# Shaping a nanobody against a bacterial carrier domain

A glycine sits within the helical surface of our target, a bacterial carrier domain-containing protein. Having no side chain, it leaves room for a tyrosine of the starting nanobody to lie against the helix. Leucines and a proline form a nonpolar patch on one side, and charged and polar residues line the other.

Target sequence: MITRKQSLDLVIQRLGSLALELGKPALLNADESTHLFGDAAHLDSIGLVTLIADLEQDIFNQFGKRVTLADEKAMSRLTSPFRRVGLLADYMVEVVNKV

Starting nanobody: QVQLVESGGGLVQTGGSLRLSCAASGRTSSLFPVGWFRQAPGKEREFVSSIILSEGYTFYANSVKGRFTISRDNAKNTVYLQMNSLKAEDTAVYYCAAARKGNYYVKSPEYLDYWGQGTQVTVSS

Predicted complex (target, then binder):
Amino acid sequence: MITRKQSLDLVIQRLGSLALELGKPALLNADESTHLFGDAAHLDSIGLVTLIADLEQDIFNQFGKRVTLADEKAMSRLTSPFRRVGLLADYMVEVVNKV
Amino acid sequence: QVQLVESGGGLVQTGGSLRLSCAASGRTSSLFPVGWFRQAPGKEREFVSSIILSEGYTFYANSVKGRFTISRDNAKNTVYLQMNSLKAEDTAVYYCAAARKGNYYVKSPEYLDYWGQGTQVTVSS
């Protein structure tokens, strides 16, 4: 089981690491409301794919679960879970805890 | 083990300036952000400024932008906070804080690993 705090911490920690690689220091300030992907967002599609892959690996390393975050379930939502940090954190809790 | 010691606090008039120092000792090569937080009586501790030691990126609270400048001297393991145009609302105990590499929470006090004992800054009119 993953908590929302653990999920949010994973997203923020990976954003921080990616921020350094991309030269985007604003991502070192991330919180739940930070725009992640889409309009007025900090990541392009390559950045988002990288973040998702890193998070899937983190989930496996820490919880022993193999999940796919960008699948058909994510695509069927009215609001993309990839638009904001908090939405992604919420979605990760849902995915990890159902497996 | 890392120790942080603040200095440079004191009493100053509105519009004045102070420079705070945070001297780090111990295993300082492992530090990632070093920053300043402040706490006024009856208020929660709030973020003021931080710097990423390896990269030099700086961050400021909106209330201090344009008035405060954070800088580093890596040879002396010291971070400075130059505080200009001081206001009564800047009166607080100022704490130096830091986290180890791998912790990318630069503004969240609960994730900072090391804290100094604080230095009092008082701005009088």

Every complex here is a computed model, and every binding outcome is a prediction drawn from those models, not a measurement.

Numbering runs sequentially along each chain and follows no antibody scheme. The glycine is target G16, and the tyrosine is Y104 in CDR3, the third of the nanobody's binding loops. All mutations are in the nanobody. Each design is made from, and compared with, the best one so far, called the working design.

## Around target L28 and G16

The mutation I52T, in CDR2, is predicted to bind worse than the starting design. I52 rests against target L28, a simple pairing of hydrocarbon side chains. Threonine keeps the branched shape but is shorter and carries a hydroxyl, which probably suits the leucine less well. The mutant has no dependable modeled position on the target, so its new contacts are unknown.

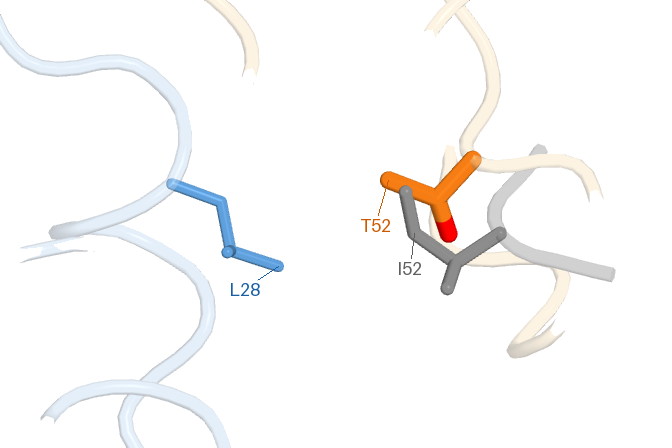
I52T beside target L28, with the old side chain in gray, the new one in orange and the target in blue. The close-ups each come from a single predicted structure, whose polar contacts are dashed; the text counts only contacts that most of the models share.

Y104A, in CDR3, ranks lower than the starting design. The tyrosine lies across target Q13, G16, S17 and L28, while its backbone forms a hydrogen bond to Q13. Alanine could in principle keep that bond, but a methyl group cannot cover the same surface. Lost coverage is the likely cause, although the mutant complex is too uncertain to inspect.

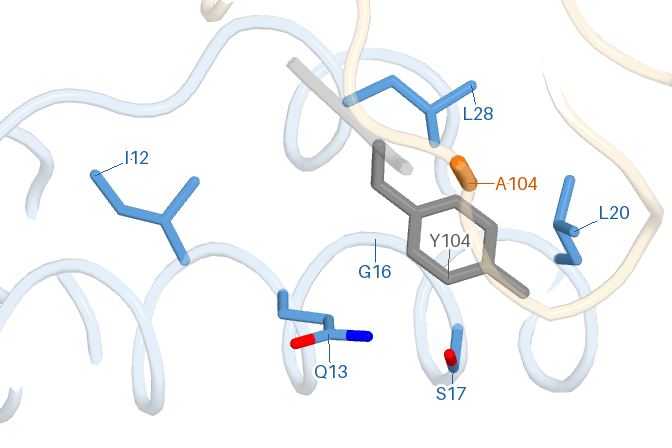
Y104A with target I12, Q13, G16, S17, L20 and L28.

With Y57N, in CDR2, predicted binding is reduced. Y57 leans on target L20 and P25, and aromatic rings often pair well with proline. The model cannot place this mutant reliably, but a small polar amide is plausibly a poor substitute on such a nonpolar surface.

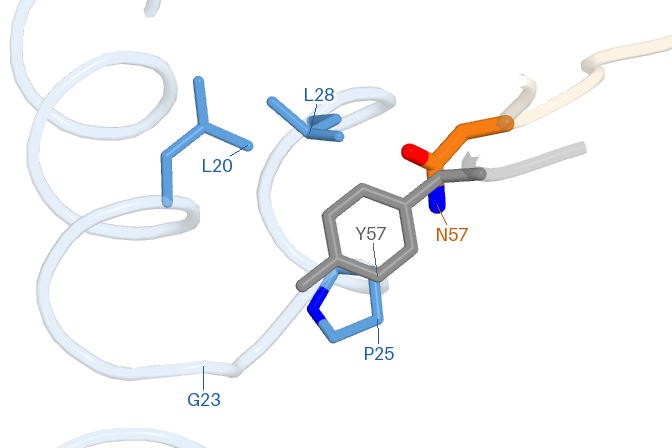
Y57N with target L20, G23, P25 and L28.

## CDR3 beside target N29

K107T scores below the starting design. Binder K107 lies against target N29, and lysine's long, flexible chain can span a distance that threonine cannot. Loss of reach is a reasonable inference, though no trustworthy arrangement emerges for the mutant. The starting sequence remains the working design.

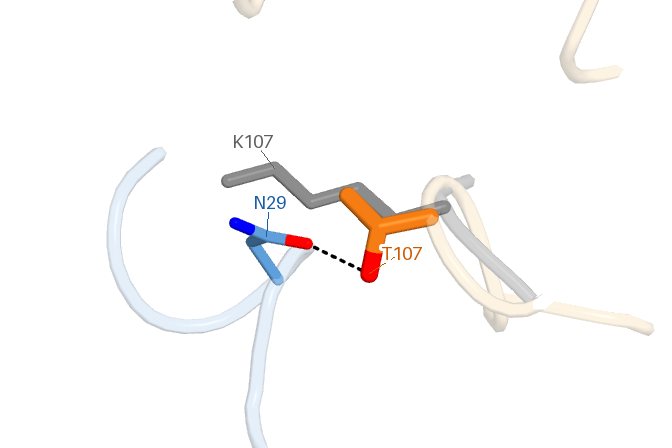
K107T beside target N29.

V106Q, one position earlier, is predicted to stabilize the complex. Valine only grazes target L28 and N29, whereas glutamine forms a hydrogen bond to the backbone of L28.

Contacts also change along the loop. The backbones of binder G102 and Y105 gain hydrogen bonds to target Q13, and binder K107 gains one to the backbone of target N29. In exchange, Y105 loses its hydrogen bonds to target D9, and binder Y111 loses its bond to target K5. The benefit may therefore come from the way CDR3 settles as well as from the glutamine itself. V106Q enters the working design.

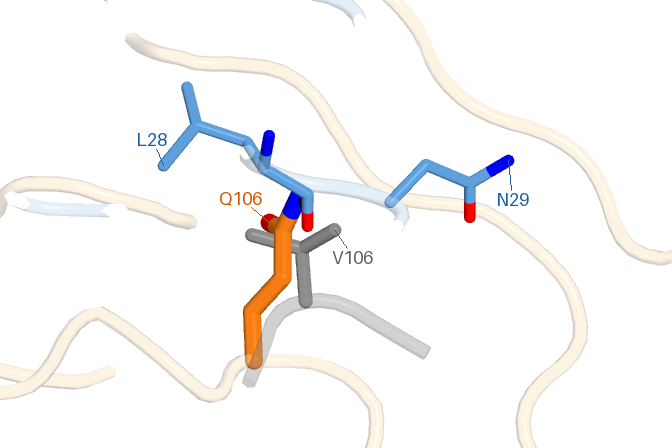
V106Q with target L28 and N29.

## The aromatic side chains across the interface

F32M, in CDR1, is predicted to bind far worse than this working design. F32 touches target L20 and L28. Methionine is also hydrophobic, but it is flexible and has no flat face, which suggests that shape matters here as well as greasiness. Where the methionine would sit is unresolved.

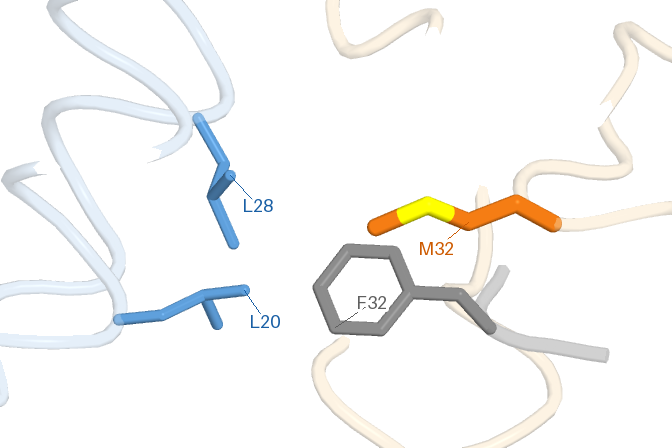
F32M with target L20 and L28.

Y111L, in CDR3, ranks far lower. The tyrosine hydrogen-bonds to target D9 and rests against D9 and Q13. Leucine has no polar side-chain group to offer the aspartate, and it has less reach. The mutant gives no reliable complex, but both differences could count against it on this polar stretch of helix.

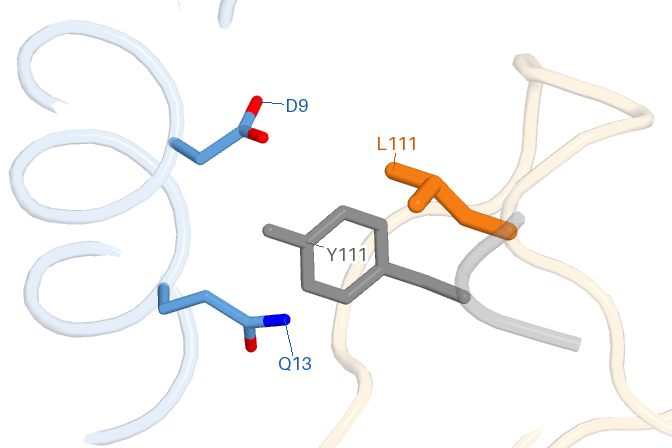
Y111L with target D9 and Q13.

Together, F32Y and F59L greatly reduce predicted binding. In the working design, F32 meets target L20 and L28, and F59, in CDR2, covers target P25, L28 and N29. One mutation adds a hydroxyl near the leucines, and the other removes a broad ring. Either could be costly, and with the changes combined and the geometry uncertain, we cannot assign the loss.

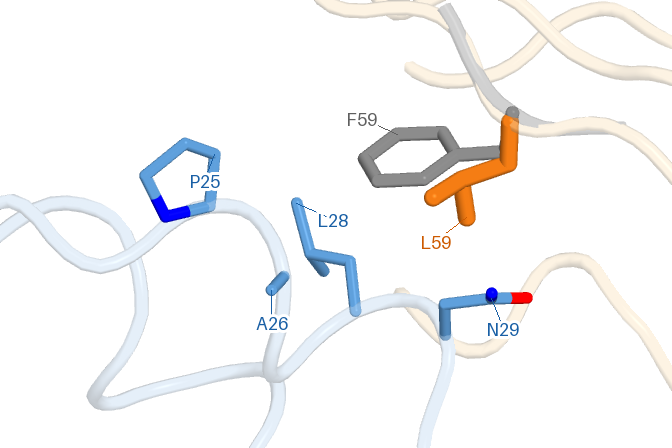
F59L laid onto the earlier design's pose, with target P25, A26, L28 and N29.

The design combining Y105W and Y111L scores far below the working design. Y105, in CDR3, sits against target D9, I12 and Q13, with its backbone bonded to Q13. Tryptophan may be too bulky there, but the model offers no firm placement to check. Since Y111L alone already causes a large drop, this design says little about tryptophan.

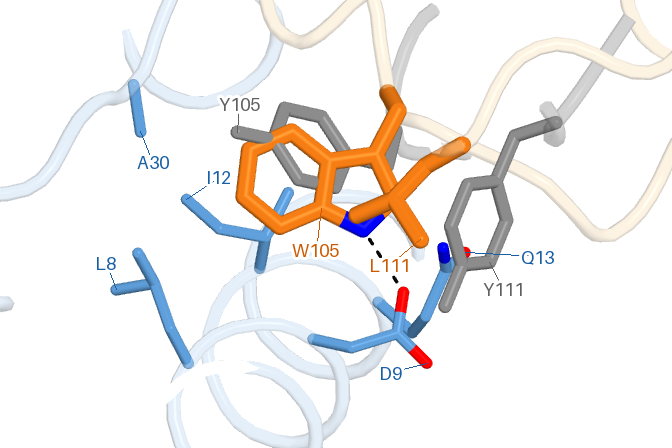
Y105W and Y111L with target L8, D9, I12, Q13 and A30.

Y104I is predicted to destabilize the complex severely. Here the tyrosine covers target G16, S17 and L28. Isoleucine supplies more hydrophobic bulk than alanine, but it branches close to the backbone and probably cannot lie over the glycine as a ring does. Its actual contacts remain undetermined.

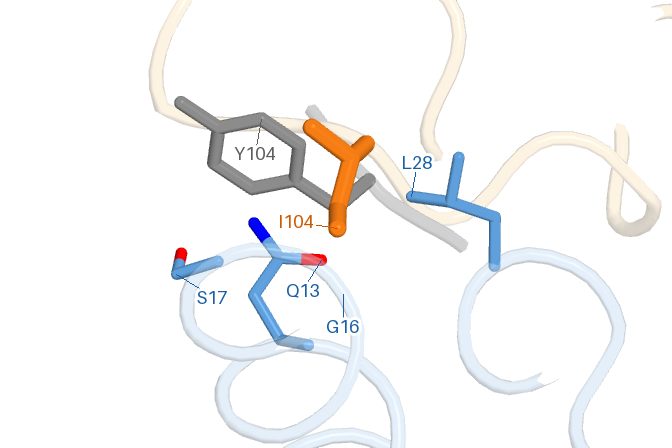
Y104I with target Q13, G16, S17 and L28.

With F32L, the design ranks far lower. Leucine might seem a natural partner for target L20 and L28, the residues that phenylalanine touches, yet no convincing bound arrangement appears. Taken with F32M, this suggests that position 32 needs the size or flatness of the ring, either to meet the target or to support neighboring loops.

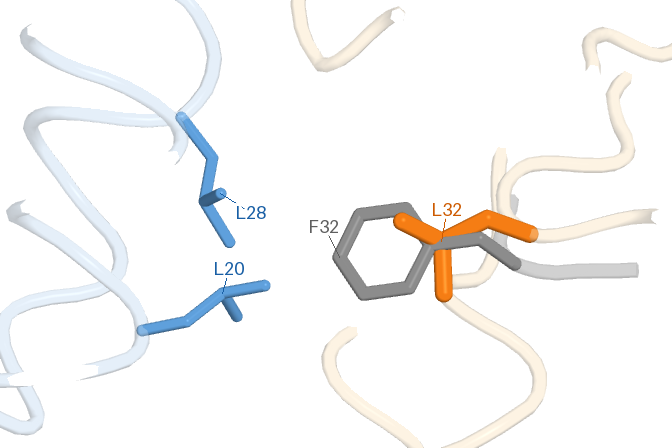
F32L with target L20 and L28.

Y104L is predicted to bind much worse. Leucine branches farther from the backbone than isoleucine, yet it too leaves the model unable to seat the nanobody with confidence. Branch position is therefore unlikely to be the whole explanation. Alanine, isoleucine and leucine all lack the long, flat side chain that spans from target G16 and S17 to L28.

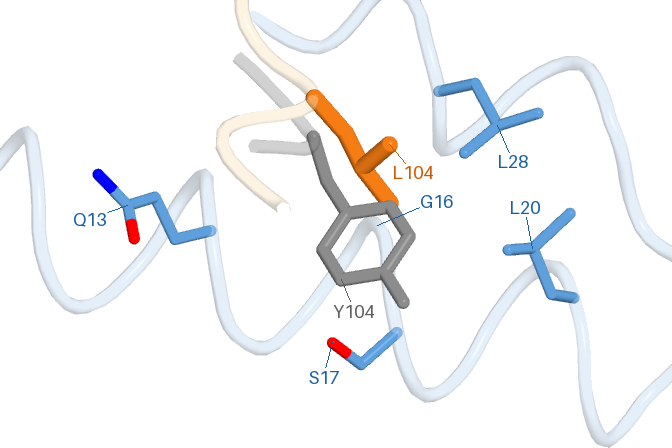
Y104L with target Q13, G16, S17, L20 and L28.

Pairing Y57G with Y105R sharply reduces predicted binding. Glycine removes the side chain that covers target L20 and P25, and it may loosen CDR2. Arginine puts a flexible, charged chain where a ring meets target D9, I12 and Q13. The resulting complex is poorly defined, and this design cannot separate the two effects. The working design still carries only V106Q.

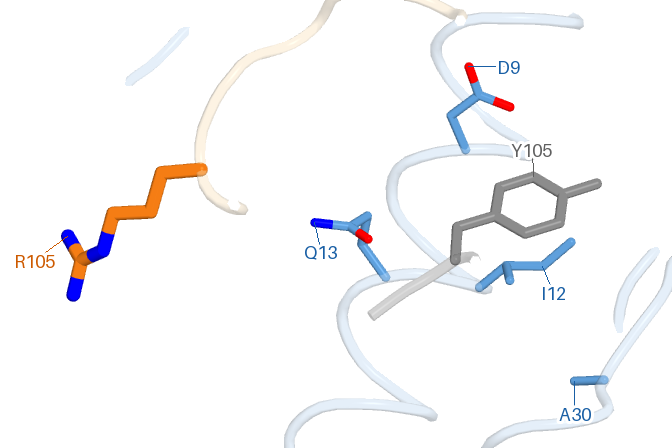
Y105R laid onto the earlier design's pose, with target D9, I12, Q13 and A30.

## CDR3 along the helix from target K5 to S17

S108N, in CDR3, scores above the working design. Serine makes no consistent contact with the target, while the longer asparagine just brushes target K5 and D9. A neutral amide is compatible with both charges, which may help at this edge of the site. However, a salt bridge between binder K107 and target D31 is lost, so the contacts do not clearly explain the gain. S108N is carried forward with V106Q.

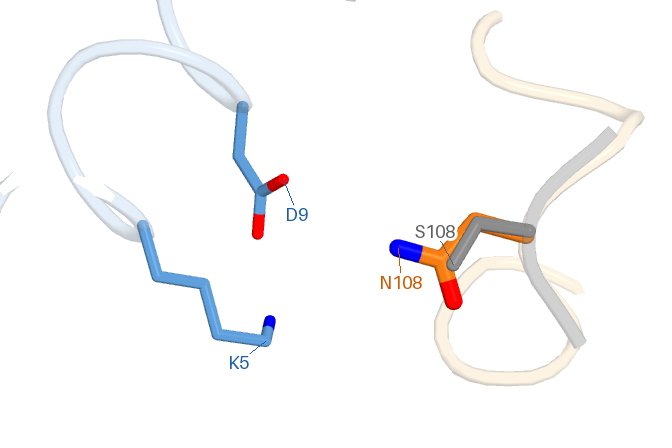
S108N with target K5 and D9.

Y104Q scores far below the updated working design. Glutamine could in principle hydrogen-bond with target Q13 or S17, but the model finds no well-supported fit. Small, hydrophobic and polar replacements have now all ranked lower at this position. The simplest reading is that the surface over target Q13, G16, S17 and L28 favors the shape of tyrosine.

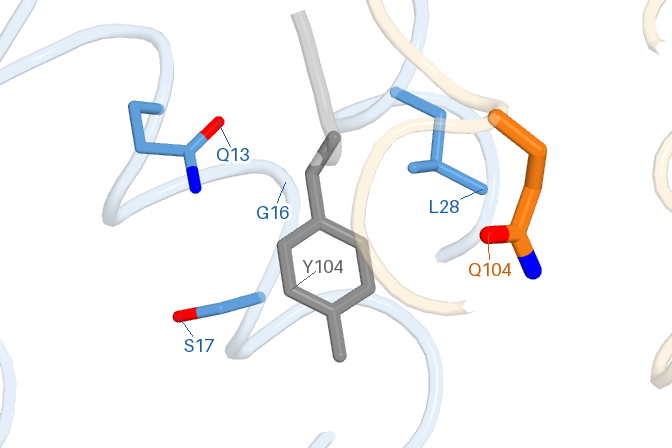
Y104Q laid onto the earlier design's pose, with target Q13, G16, S17 and L28.

## The loops around target L28

With P33A in CDR1 and Q106I in CDR3, predicted binding is improved. Neither proline nor alanine at position 33 keeps a contact with the target. At position 106, isoleucine gives up the hydrogen bond to the backbone of target L28 and only lightly touches that residue. Binder F32 also loses its contact with target L20.

These contacts do not account for the improvement. Removing proline may relax CDR1, or isoleucine may suit the nonpolar surroundings, but neither mutation is tested alone. We can say that the glutamine's hydrogen bond is dispensable in this combination. Both mutations join the working design.

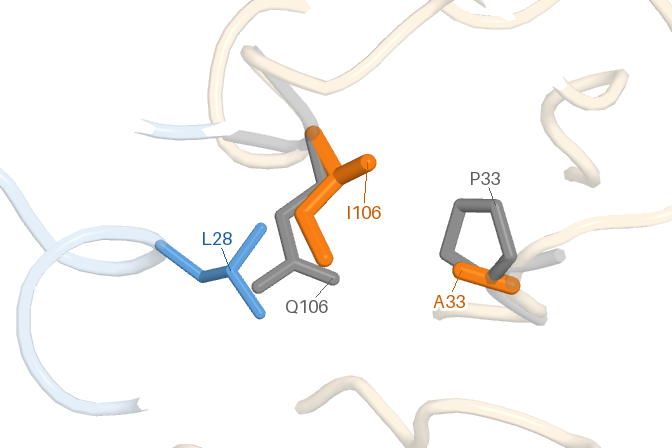
Q106I and P33A with target L28.

## The tyrosines facing target P25, G16 and I12

Y57M with Y104L is predicted to destabilize the complex greatly. Both mutations keep hydrophobic character while removing a ring, one from target L20 and P25 and the other from the surface around target G16. The new side chains cannot be located with any certainty. Y104L alone causes a large loss in an earlier design and may suffice here, so the effect of methionine stays open.

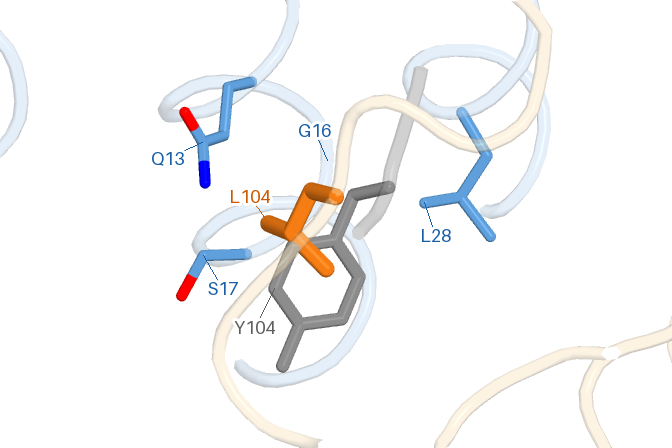
Y104L with target Q13, G16, S17 and L28.

Y105R on its own ranks far lower than the working design. Tyrosine rests on target D9 and I12, with a hydrogen bond from its backbone to target Q13. Arginine lies against D9, I12 and Q13 and forms a salt bridge with D9, but the backbone bond is gone.

Elsewhere, binder E110 no longer sits close to the like charge of target D9. Target L20 changes partners, losing binder E55 and Y57 and gaining F32 and Y104. The charge changes look attractive, but an exposed salt bridge competes with water and probably does not repay the loss of the ring, the backbone bond and the CDR2 contacts. The mutation is not kept.

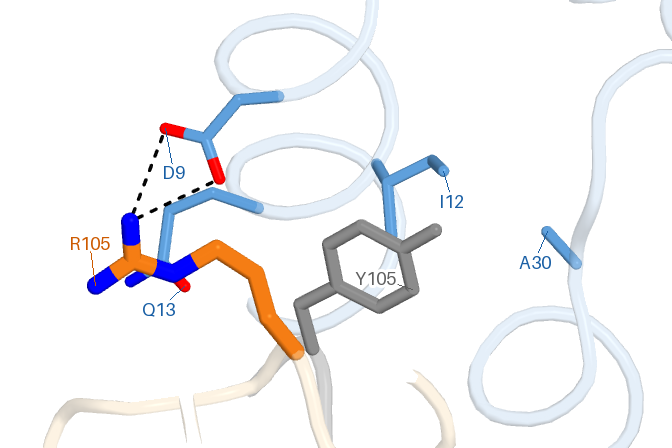
Y105R with target D9, I12, Q13 and A30.

## The whole interface

The best design carries P33A, Q106I (V106I relative to the start) and S108N. It ranks far higher than the starting nanobody, and its modeled interface is moderately confident.

Final sequence: QVQLVESGGGLVQTGGSLRLSCAASGRTSSLFAVGWFRQAPGKEREFVSSIILSEGYTFYANSVKGRFTISRDNAKNTVYLQMNSLKAEDTAVYYCAAARKGNYYIKNPEYLDYWGQGTQVTVSS

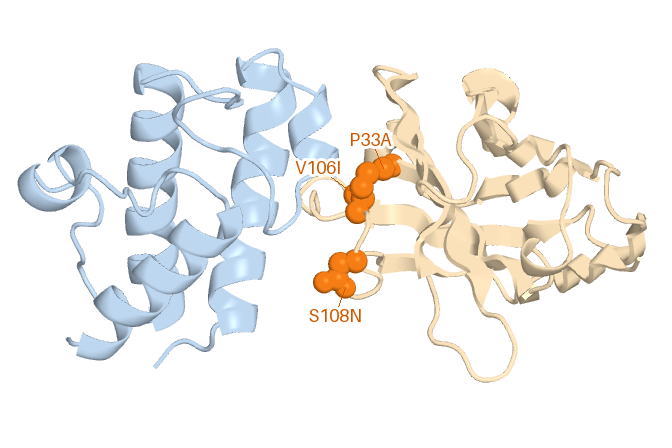
The whole final complex, with the target in pale blue, the nanobody in pale orange and the side chains that differ from the start as orange spheres.

Along the target helix, the predictions favor tyrosines: Y104 over target G16, Y105 against target D9 and I12, and Y111 hydrogen-bonded to D9. The CDR3 backbone engages target Q13 from positions 102, 104 and 105. Binder E110 forms a salt bridge with target K5, though no mutation tests it.

On the patch formed by target L20, P25 and L28, they favor phenylalanine at binder position 32, isoleucine at 52 and tyrosine at 57. Binder F59 also covers this patch but is never changed alone. Beside target N29, the long lysine at 107 is preferred to threonine.

The predictions argue against trading interface rings for aliphatic or polar chains, even to gain a salt bridge. They favor keeping that core and adjusting positions that touch the target lightly or not at all, with asparagine at 108, and alanine at 33 paired with isoleucine at 106.